Client: How does a binder grip a site where greasy side chains sit among charged ones, spread over strands and loops? The target is a DUF2171 domain-containing protein from Parahaliea, and the binder is a nanobody.

Target sequence: MSKLEVSLDHARLVIGLQGQQLGLARTAELDPDTGVVVQLNLETRWQRIAIPWRRVTFLPERDVFQLTRSGGNGRPYSP

Starting nanobody: EVQLVESGGGLVQPGGSLRLSCAASGSISGIILMAWYRQAPGKGRELVAGITRDGTLLYADSVKGRFTISRDNAKNTLYLQMNSLRPEDTAVYYCAFNLELRRTGEVYRYWGQGTLVTVSS

Structure prediction before any mutation:
């Protein structure tokens, strides 16, 4: 199966490495064959951007996602 | 922590029916997907059916029209109704619950122990 879009329980802010506000995340994609979340969907004013799940972390004290420092040359994922 | 317990497996003749249940205990807030997977001997684990947080249903092509997934949120229980069973449906069936976030900021997936379904031929 291809990736499956799922809703988060509420929209969360996505911030960059320096804390800059990048947009909101309302949905993510998971691989239904494995059940693994593979990307977060960032909504900006102009477009929706797929962010690989390995490139984000969750900051529970602020209830936000933050892009990680390393982009990594890890395993490829399905667009 | 979440514990998942499957039940309802057994031996059935081709064309028969079974209903699988998956009872969840513990804190289950933040579920984004509840699903059934199966693994036949010598094969990889494959998705059978799932329900997203939004209520979107998905089925493997091989089970469409024969299997129905459902949930009872009050009992935290996931069901799989399997009709018109075939020998190729023989597998260990597992339920899985994906939680969006934990307090540590990671998405976690919980698996049950599995329940065997054998369709005799």
């Amino acid at each position: 199966m291809s990736k499956l879009e799922v809703s988060l329980d509420h929209a969360r802010l996505v911030i960059g490495l320096q804390g800059q506000q990048l947009g909101l995340a309302r949905t993510a994609e998971l691989d239904p064959d494995t059940g693994v979340v593979v990307q977060l969907n960032l909504e900006t004013r102009w477009q929706r951007i797929a962010i690989p799940w390995r490139r984000v972390t969750f900051l529970p004290e602020r209830d936000v996602f933050q892009l990680t420092r390393s982009g990594g040359n890890g395993r490829p994922y399905s667009p | 922590e979440v514990q998942l317990v499957e039940s309802g497996g057994g031996l059935v003749q081709p064309g028969g029916s079974l209903r699988l249940s998956c009872a969840a205990s513990g804190s289950i807030s933040g579920i984004i997907l509840m699903a059934w997977y199966r693994q036949a001997p010598g094969k990889g684990r494959e998705l059978v059916a799932g329900i997203t947080r939004d209520g979107t249903l998905l089925y493997a092509d091989s089970v469409k029209g024969r299997f129905t997934i459902s949930r009872d949120n009050a009992k935290n229980t996931l069901y799989l109704q399997m009709n018109s069973l075939r020998p190729e449906d023989t597998a260990v069936y597992y339920c899985a619950f994906n939680l969006e976030l934990r307090r540590t900021g990671e998405v976690y997936r919980y698996w049950g122990q599995g329940t065997l379904v054998t369709v005799s031929s």

Consultant: It has to cover nonpolar surface without stranding charges away from water. Every structure and effect here is a prediction, with no binding measurement behind it. Residues are numbered sequentially along each chain, not by an antibody scheme. Each round alters the best nanobody so far, called the template.

Client: What comes of Gly105→Tyr and Arg109→Thr, both in the CDR3 loop?

Consultant: The starting design has no reliable placement on the target, so neither old residue has contacts to describe. Predicted binding is weaker. The variant cannot be placed either, which leaves the result unexplained, and the starting design remains the template.

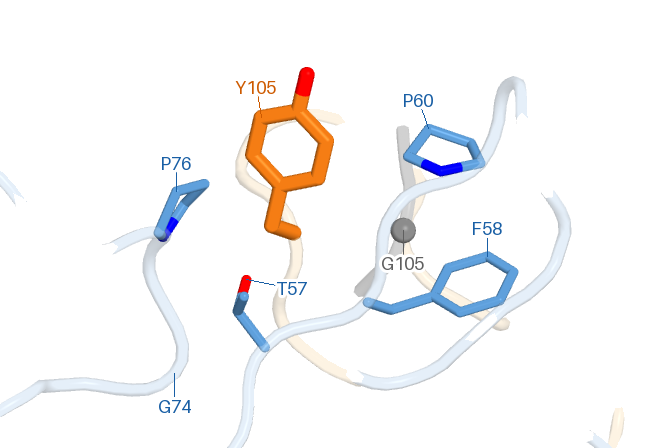
Gly105→Tyr, with the old residue in gray, the new one in orange, and target residues including Thr57, Phe58 and Pro60 in blue. Here and below, any dashes link polar atoms that lie close in one sampled model; the description keeps to bonds found in a majority of the models.

Client: And Ile32→Val with Leu33→Phe, in CDR1?

Consultant: Again, the old contacts are unknown. Computed binding goes up sharply, and this becomes the template. A definite pose emerges, with Val32 against target Leu8 and Val6, and Phe33 against target Leu4, Leu30 and Pro32. The pair probably fits this nonpolar patch, though neither replacement can be credited alone.

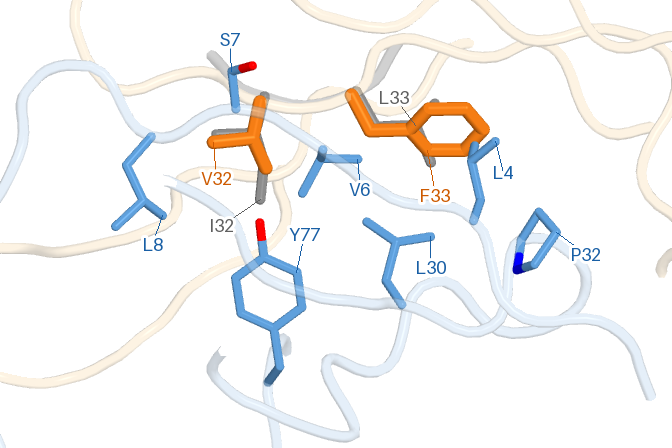
Ile32→Val and Leu33→Phe, with target Leu4, Val6, Leu8, Leu30 and Pro32.

Client: Round three combines Phe33→Leu with Leu101→Asp. What happens?

Consultant: Phe33 covers the patch just described, while Leu101 in CDR3 rests on target Arg12, Phe58 and Phe65. The pair is predicted to be harmful and is dropped. The nanobody sits differently, with Leu33 on target Gly35 and Asp101 lacking a steady partner. A carboxylate is plausibly a poor substitute for leucine against aromatic rings.

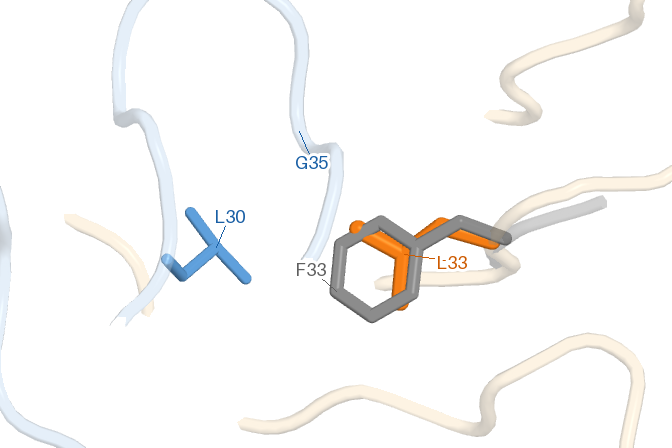
Phe33→Leu near target Leu30 and Gly35, with the old binder laid onto the new pose.

Client: What about Asn98→Trp and Arg103→Trp in CDR3?

Consultant: Asn98 hydrogen-bonds to the backbone of target Gly35, and Arg103 grazes target Pro60. The variant is far inferior by the score, so the template stands. No dependable pose remains, perhaps because tryptophan is too bulky at 98.

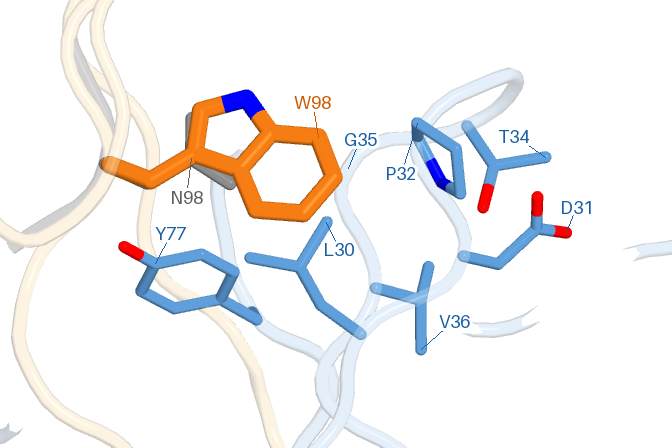
Asn98→Trp laid onto the earlier pose, near target Leu30, Pro32 and Gly35.

Client: How do Val32→Leu and Asn98→Asp fare?

Consultant: Val32 touches target Val6 and Leu8, and Asn98 has its bond to target Gly35. Predicted binding is stronger, and both replacements enter the template. Leu32 keeps the same partners, while Asp98 lies against target Leu30. The pose shifts, and binder Arg109 now hydrogen-bonds to the backbone of target Pro32 and Asp33 and leans on Thr34. That may outweigh the contacts lost between binder Phe33, Leu47 and Asp54 and target Leu30, Pro32 and Ser7, respectively.

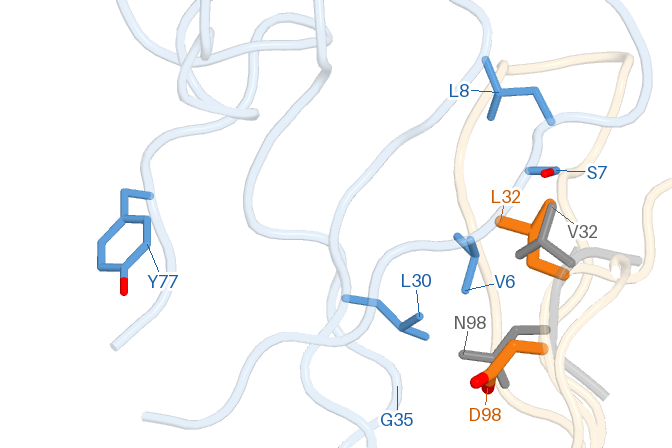
Val32→Leu and Asn98→Asp, with target Val6, Leu8, Leu30 and Gly35.

Client: In CDR2, what do Thr52→Pro and Arg53→Met do?

Consultant: Thr52 sits on target Leu4 and Val6, and Arg53 on target Ser7 and Asp9. Computed binding goes down steeply, and neither is kept. The variant has no trustworthy pose. Proline may distort the loop, and methionine removes a positive charge beside an acidic residue.

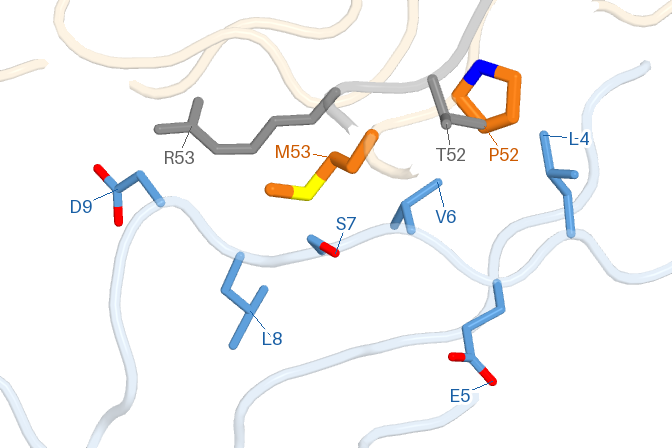
Thr52→Pro and Arg53→Met laid onto the earlier pose, along target Leu4 through Asp9.

Client: And Leu32→Gly together with Phe33→Asn?

Consultant: Between them, the old residues cover target Leu4, Val6, Leu8 and Pro32. The change is computed to be highly unfavorable and is discarded. The nanobody can no longer be placed reliably, presumably because neither glycine nor polar asparagine supplies enough nonpolar surface.

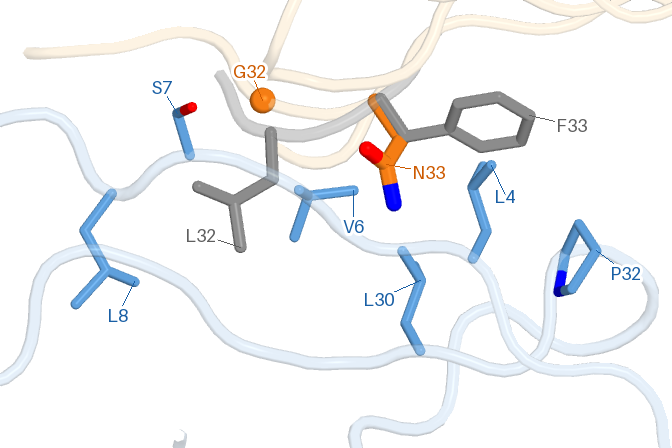
Leu32→Gly and Phe33→Asn laid onto the earlier pose, with target Leu4, Val6, Leu8 and Pro32.

Client: Round eight brings Arg53→Gln and Gly105→Phe. How does it compare?

Consultant: Arg53 lies along target Ser7 and Asp9, while Gly105 just brushes target Trp53 and Phe58. It is inferior by the score, and the template holds. Phe105 nestles among target Leu8, Arg12, Trp53, Phe58 and Phe65, but Gln53 only skims target Ser7 and Leu8. Binder Leu32 also loses target Leu8, and binder Thr52 loses target Val6. The new packing apparently fails to repay those losses.

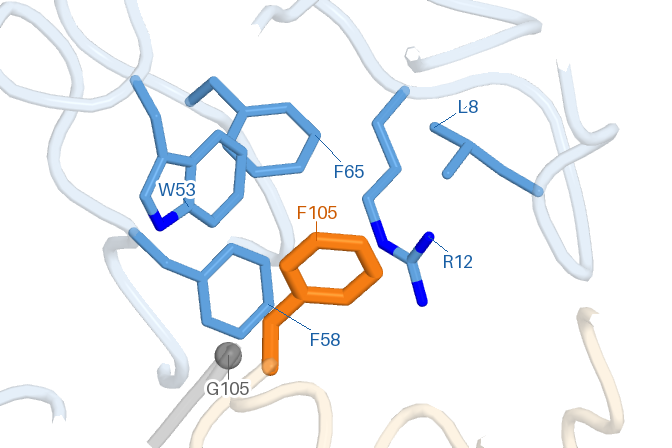
Gly105→Phe, with target Leu8, Arg12, Trp53, Phe58 and Phe65.

Client: What of Asp98→Tyr and Glu106→Thr in CDR3?

Consultant: Asp98 meets target Leu30, and Glu106 has no consistent partner. Predicted binding is weaker, so both are set aside. Tyr98 touches target Leu30 and Gly35 and hydrogen-bonds to the Pro32 backbone, while Thr106 grazes target Trp53. Binder Arg109 gains a bond to the backbone of target Thr34. However, binder Phe33 and Leu58 come off target Pro32, and binder Thr52 off target Val6, suggesting that the larger ring displaces useful packing.

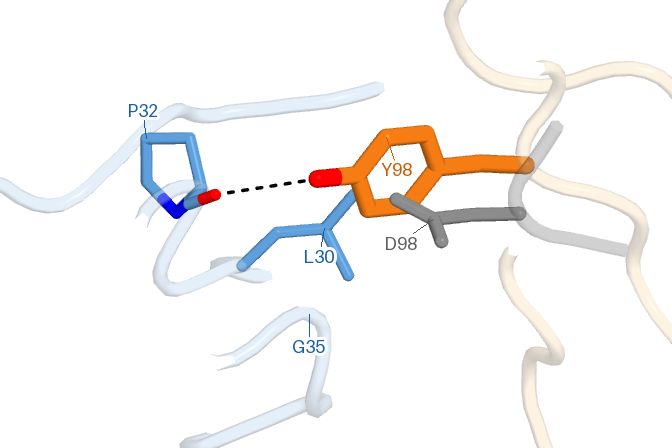
Asp98→Tyr, with target Leu30, Pro32 and Gly35.

Client: How about Arg53→Lys with Arg109→Asn?

Consultant: Arg53 contacts target Ser7 and Asp9, and Arg109 holds the target loop from Pro32 to Thr34. This pair is predicted to be very harmful and is not kept. In a shifted pose, Lys53 forms a salt bridge with target Asp9 and bonds to the Leu8 backbone, while Asn109 bonds to the backbone of target Gly35. Other contacts appear too, so the size of the drop is hard to explain, though losing arginine's long reach to the loop may contribute.

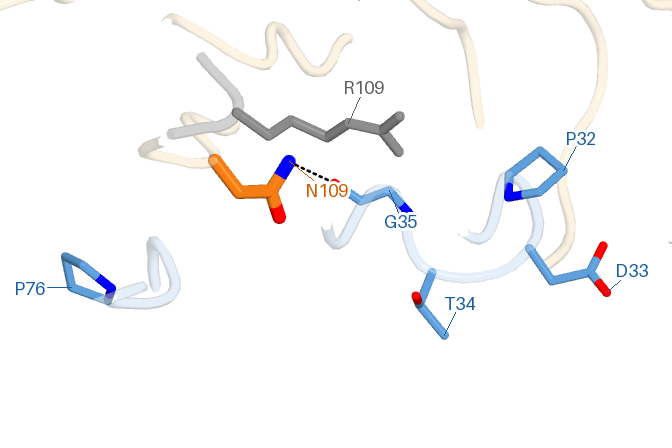
Arg109→Asn, with target Pro32, Asp33, Thr34 and Gly35.

Client: What follows from Gly30→Lys and Arg53→Trp?

Consultant: Gly30 in CDR1 lightly touches target Asp9, which Arg53 contacts along with target Ser7. Computed binding goes down a long way, leaving the template unchanged. Without a credible pose the cause is uncertain, but tryptophan may not fit where flexible arginine does.

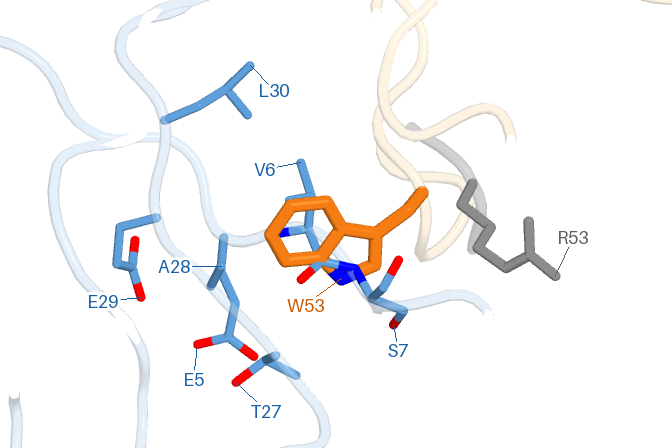
Arg53→Trp laid onto the earlier pose, near target Glu5, Val6, Ser7 and Glu29.

Client: Round twelve has Thr52→Asp, Asp98→Glu and Glu100→Pro. What is predicted?

Consultant: Thr52 rests on target Leu4 and Val6, and Asp98 on target Leu30. Glu100 in CDR3 forms a salt bridge with target Arg12 but lies near the like charge of target Asp9. Predicted binding is much weaker, and all three are dropped. No clear pose survives. A charge against nonpolar residues or a proline constraining CDR3 could each be responsible.

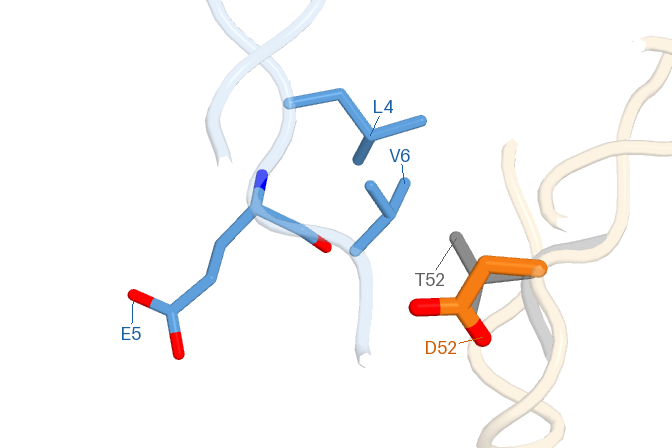
Thr52→Asp laid onto the earlier pose, with target Leu4, Glu5 and Val6.

Client: And Leu32→Gly paired with Gly105→Asp?

Consultant: Leu32 covers target Val6 and Leu8, and Gly105 sits at the edge of target Trp53 and Phe58. The result is far inferior by the score and is discarded. Its placement is unresolved. Stripping away leucine and putting a charge near aromatic rings are both plausible costs.

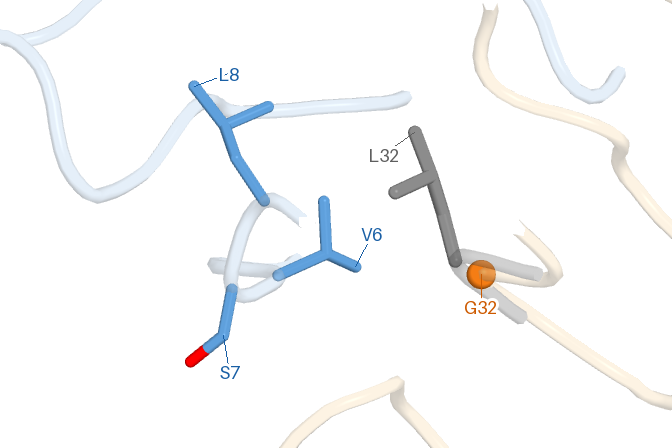
Leu32→Gly laid onto the earlier pose, with target Val6, Ser7 and Leu8.

Client: What do Arg102→Gln, Val107→Thr and Arg109→Gln do to CDR3?

Consultant: Arg102 makes a salt bridge with target Asp9, though close to the positive target Arg12. Val107 touches target Val37, and Arg109 grips the target's Pro32 loop. The set is computed to be strongly unfavorable, so the template stays. There is no convincing pose, possibly because a salt bridge, a nonpolar contact and backbone bonds are disturbed at once.

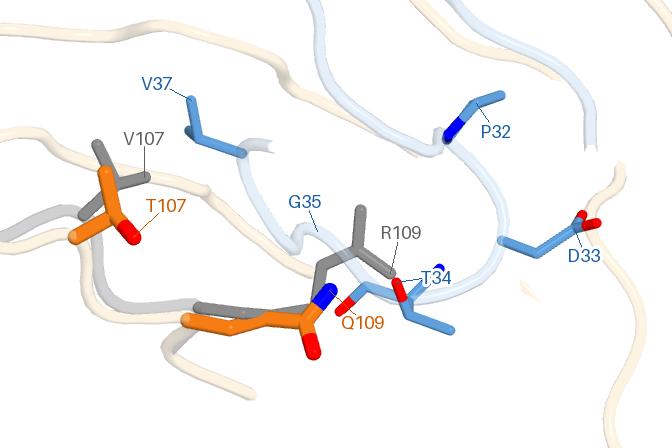
Val107→Thr and Arg109→Gln laid onto the earlier pose, with target Pro32, Asp33, Thr34 and Val37.

Client: How does Arg53→Val with Arg102→Gly turn out?

Consultant: Both arginines contact target Asp9. Replacing them is predicted to be severely harmful, and the template keeps both. The variant finds no settled position, which may reflect the loss of positive charge around that aspartate or a floppier CDR3.

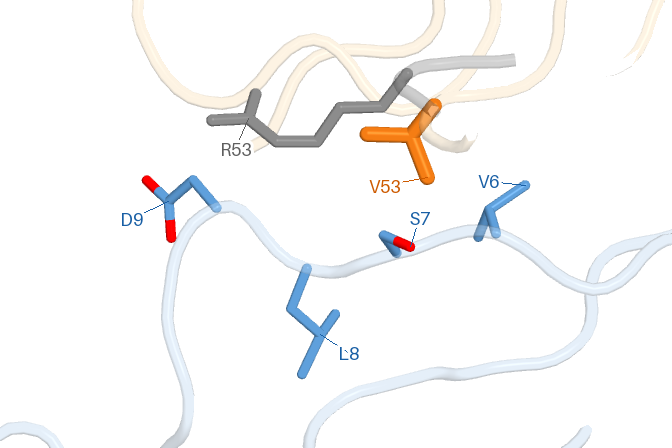
Arg53→Val laid onto the earlier pose, with target Val6, Ser7, Leu8 and Asp9.

Client: What about Ile28→Thr, Phe33→Leu and Arg102→Pro?

Consultant: Ile28 in CDR1 has no lasting contact, Phe33 lies on target Leu4 and Pro32, and Arg102 pairs with target Asp9. Computed binding goes down heavily, and none is carried forward. Thr28 stays free, but the pose shifts and Leu33 moves to target Leu30 and Gly35. Pro102 meets target Trp53, Val56, Thr57 and Phe65, with a backbone hydrogen bond to Phe58. These gains may not offset losing the salt bridge and binder Leu32's contact with target Leu8.

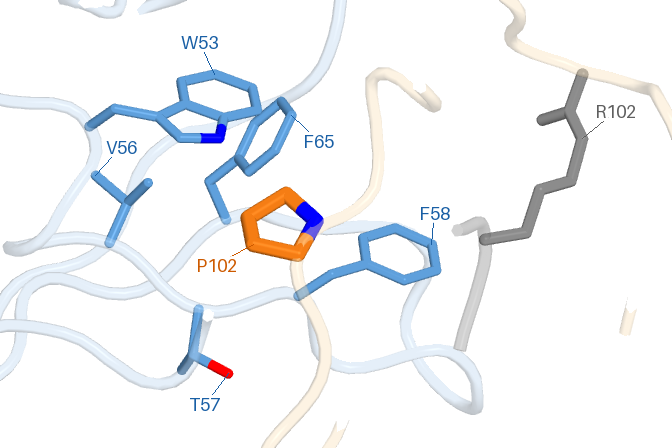
Arg102→Pro near target Trp53, Val56, Thr57, Phe58 and Phe65, with the old binder laid onto the new pose.

Client: And Phe33→Leu, Leu57→Thr and Glu100→Phe?

Consultant: Phe33 touches target Leu4 and Pro32, Leu57 in CDR2 has no regular partner, and Glu100 sits by target Arg12 and Asp9. Predicted binding is much stronger, making this the template. Leu33 keeps the same partners, and Thr57 makes no stable contact. Phe100 presses against target Arg12, Phe58 and Phe65. Binder Arg102 gains target Phe58 and a salt bridge with Asp63, and binder Leu47 regains target Pro32, while binder Thr52 and Arg109 slip off target Val6 and Thr34, respectively. Phe100 is the likeliest contributor, adding aromatic packing and removing repulsion from target Asp9, but no variant isolates it.

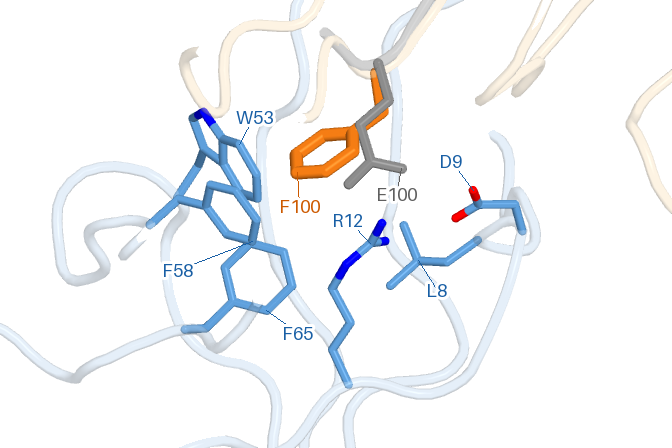
Glu100→Phe, with target Asp9, Arg12, Phe58 and Phe65.

Client: Which design is best overall?

Consultant: That one, which is far superior to the start by the score. It carries Ile32→Leu, Leu57→Thr, Asn98→Asp and Glu100→Phe, with position 33 back at leucine.

Final nanobody: EVQLVESGGGLVQPGGSLRLSCAASGSISGILLMAWYRQAPGKGRELVAGITRDGTTLYADSVKGRFTISRDNAKNTLYLQMNSLRPEDTAVYYCAFDLFLRRTGEVYRYWGQGTLVTVSS

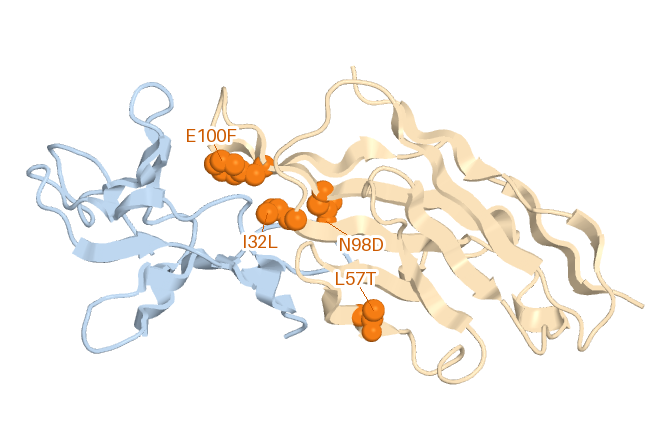
The final complex, with the target pale blue, the binder pale orange, and side chains that differ from the start as orange spheres.

Client: So what does this target want from a binder?

Consultant: Since replacements always come in groups, individual preferences are inferences. The predictions favor covering two nonpolar patches. Target Leu4, Val6, Leu8, Leu30 and Pro32 take leucine at binder position 32 and leucine or phenylalanine at 33, supported by binder Leu47, Thr52, Leu58 and a compact Asp98. Target Phe58 and Phe65 take a hydrophobic side chain, phenylalanine at 100 in the best design.

Around these patches, the predictions favor arginines: at 53 beside target Asp9, at 102 paired with target Asp63, and at 109 bonded to the backbone of target Pro32 and Asp33. The binder's framework Tyr37 also bonds to that loop, and its Val107 covers target Val37. They disfavor glycine at 32, asparagine at 33, proline or aspartate at 52, aspartate at 101, bulky rings at 98, and replacing Gly105 or those arginines. New contacts are best avoided when they come at the expense of the existing nonpolar packing.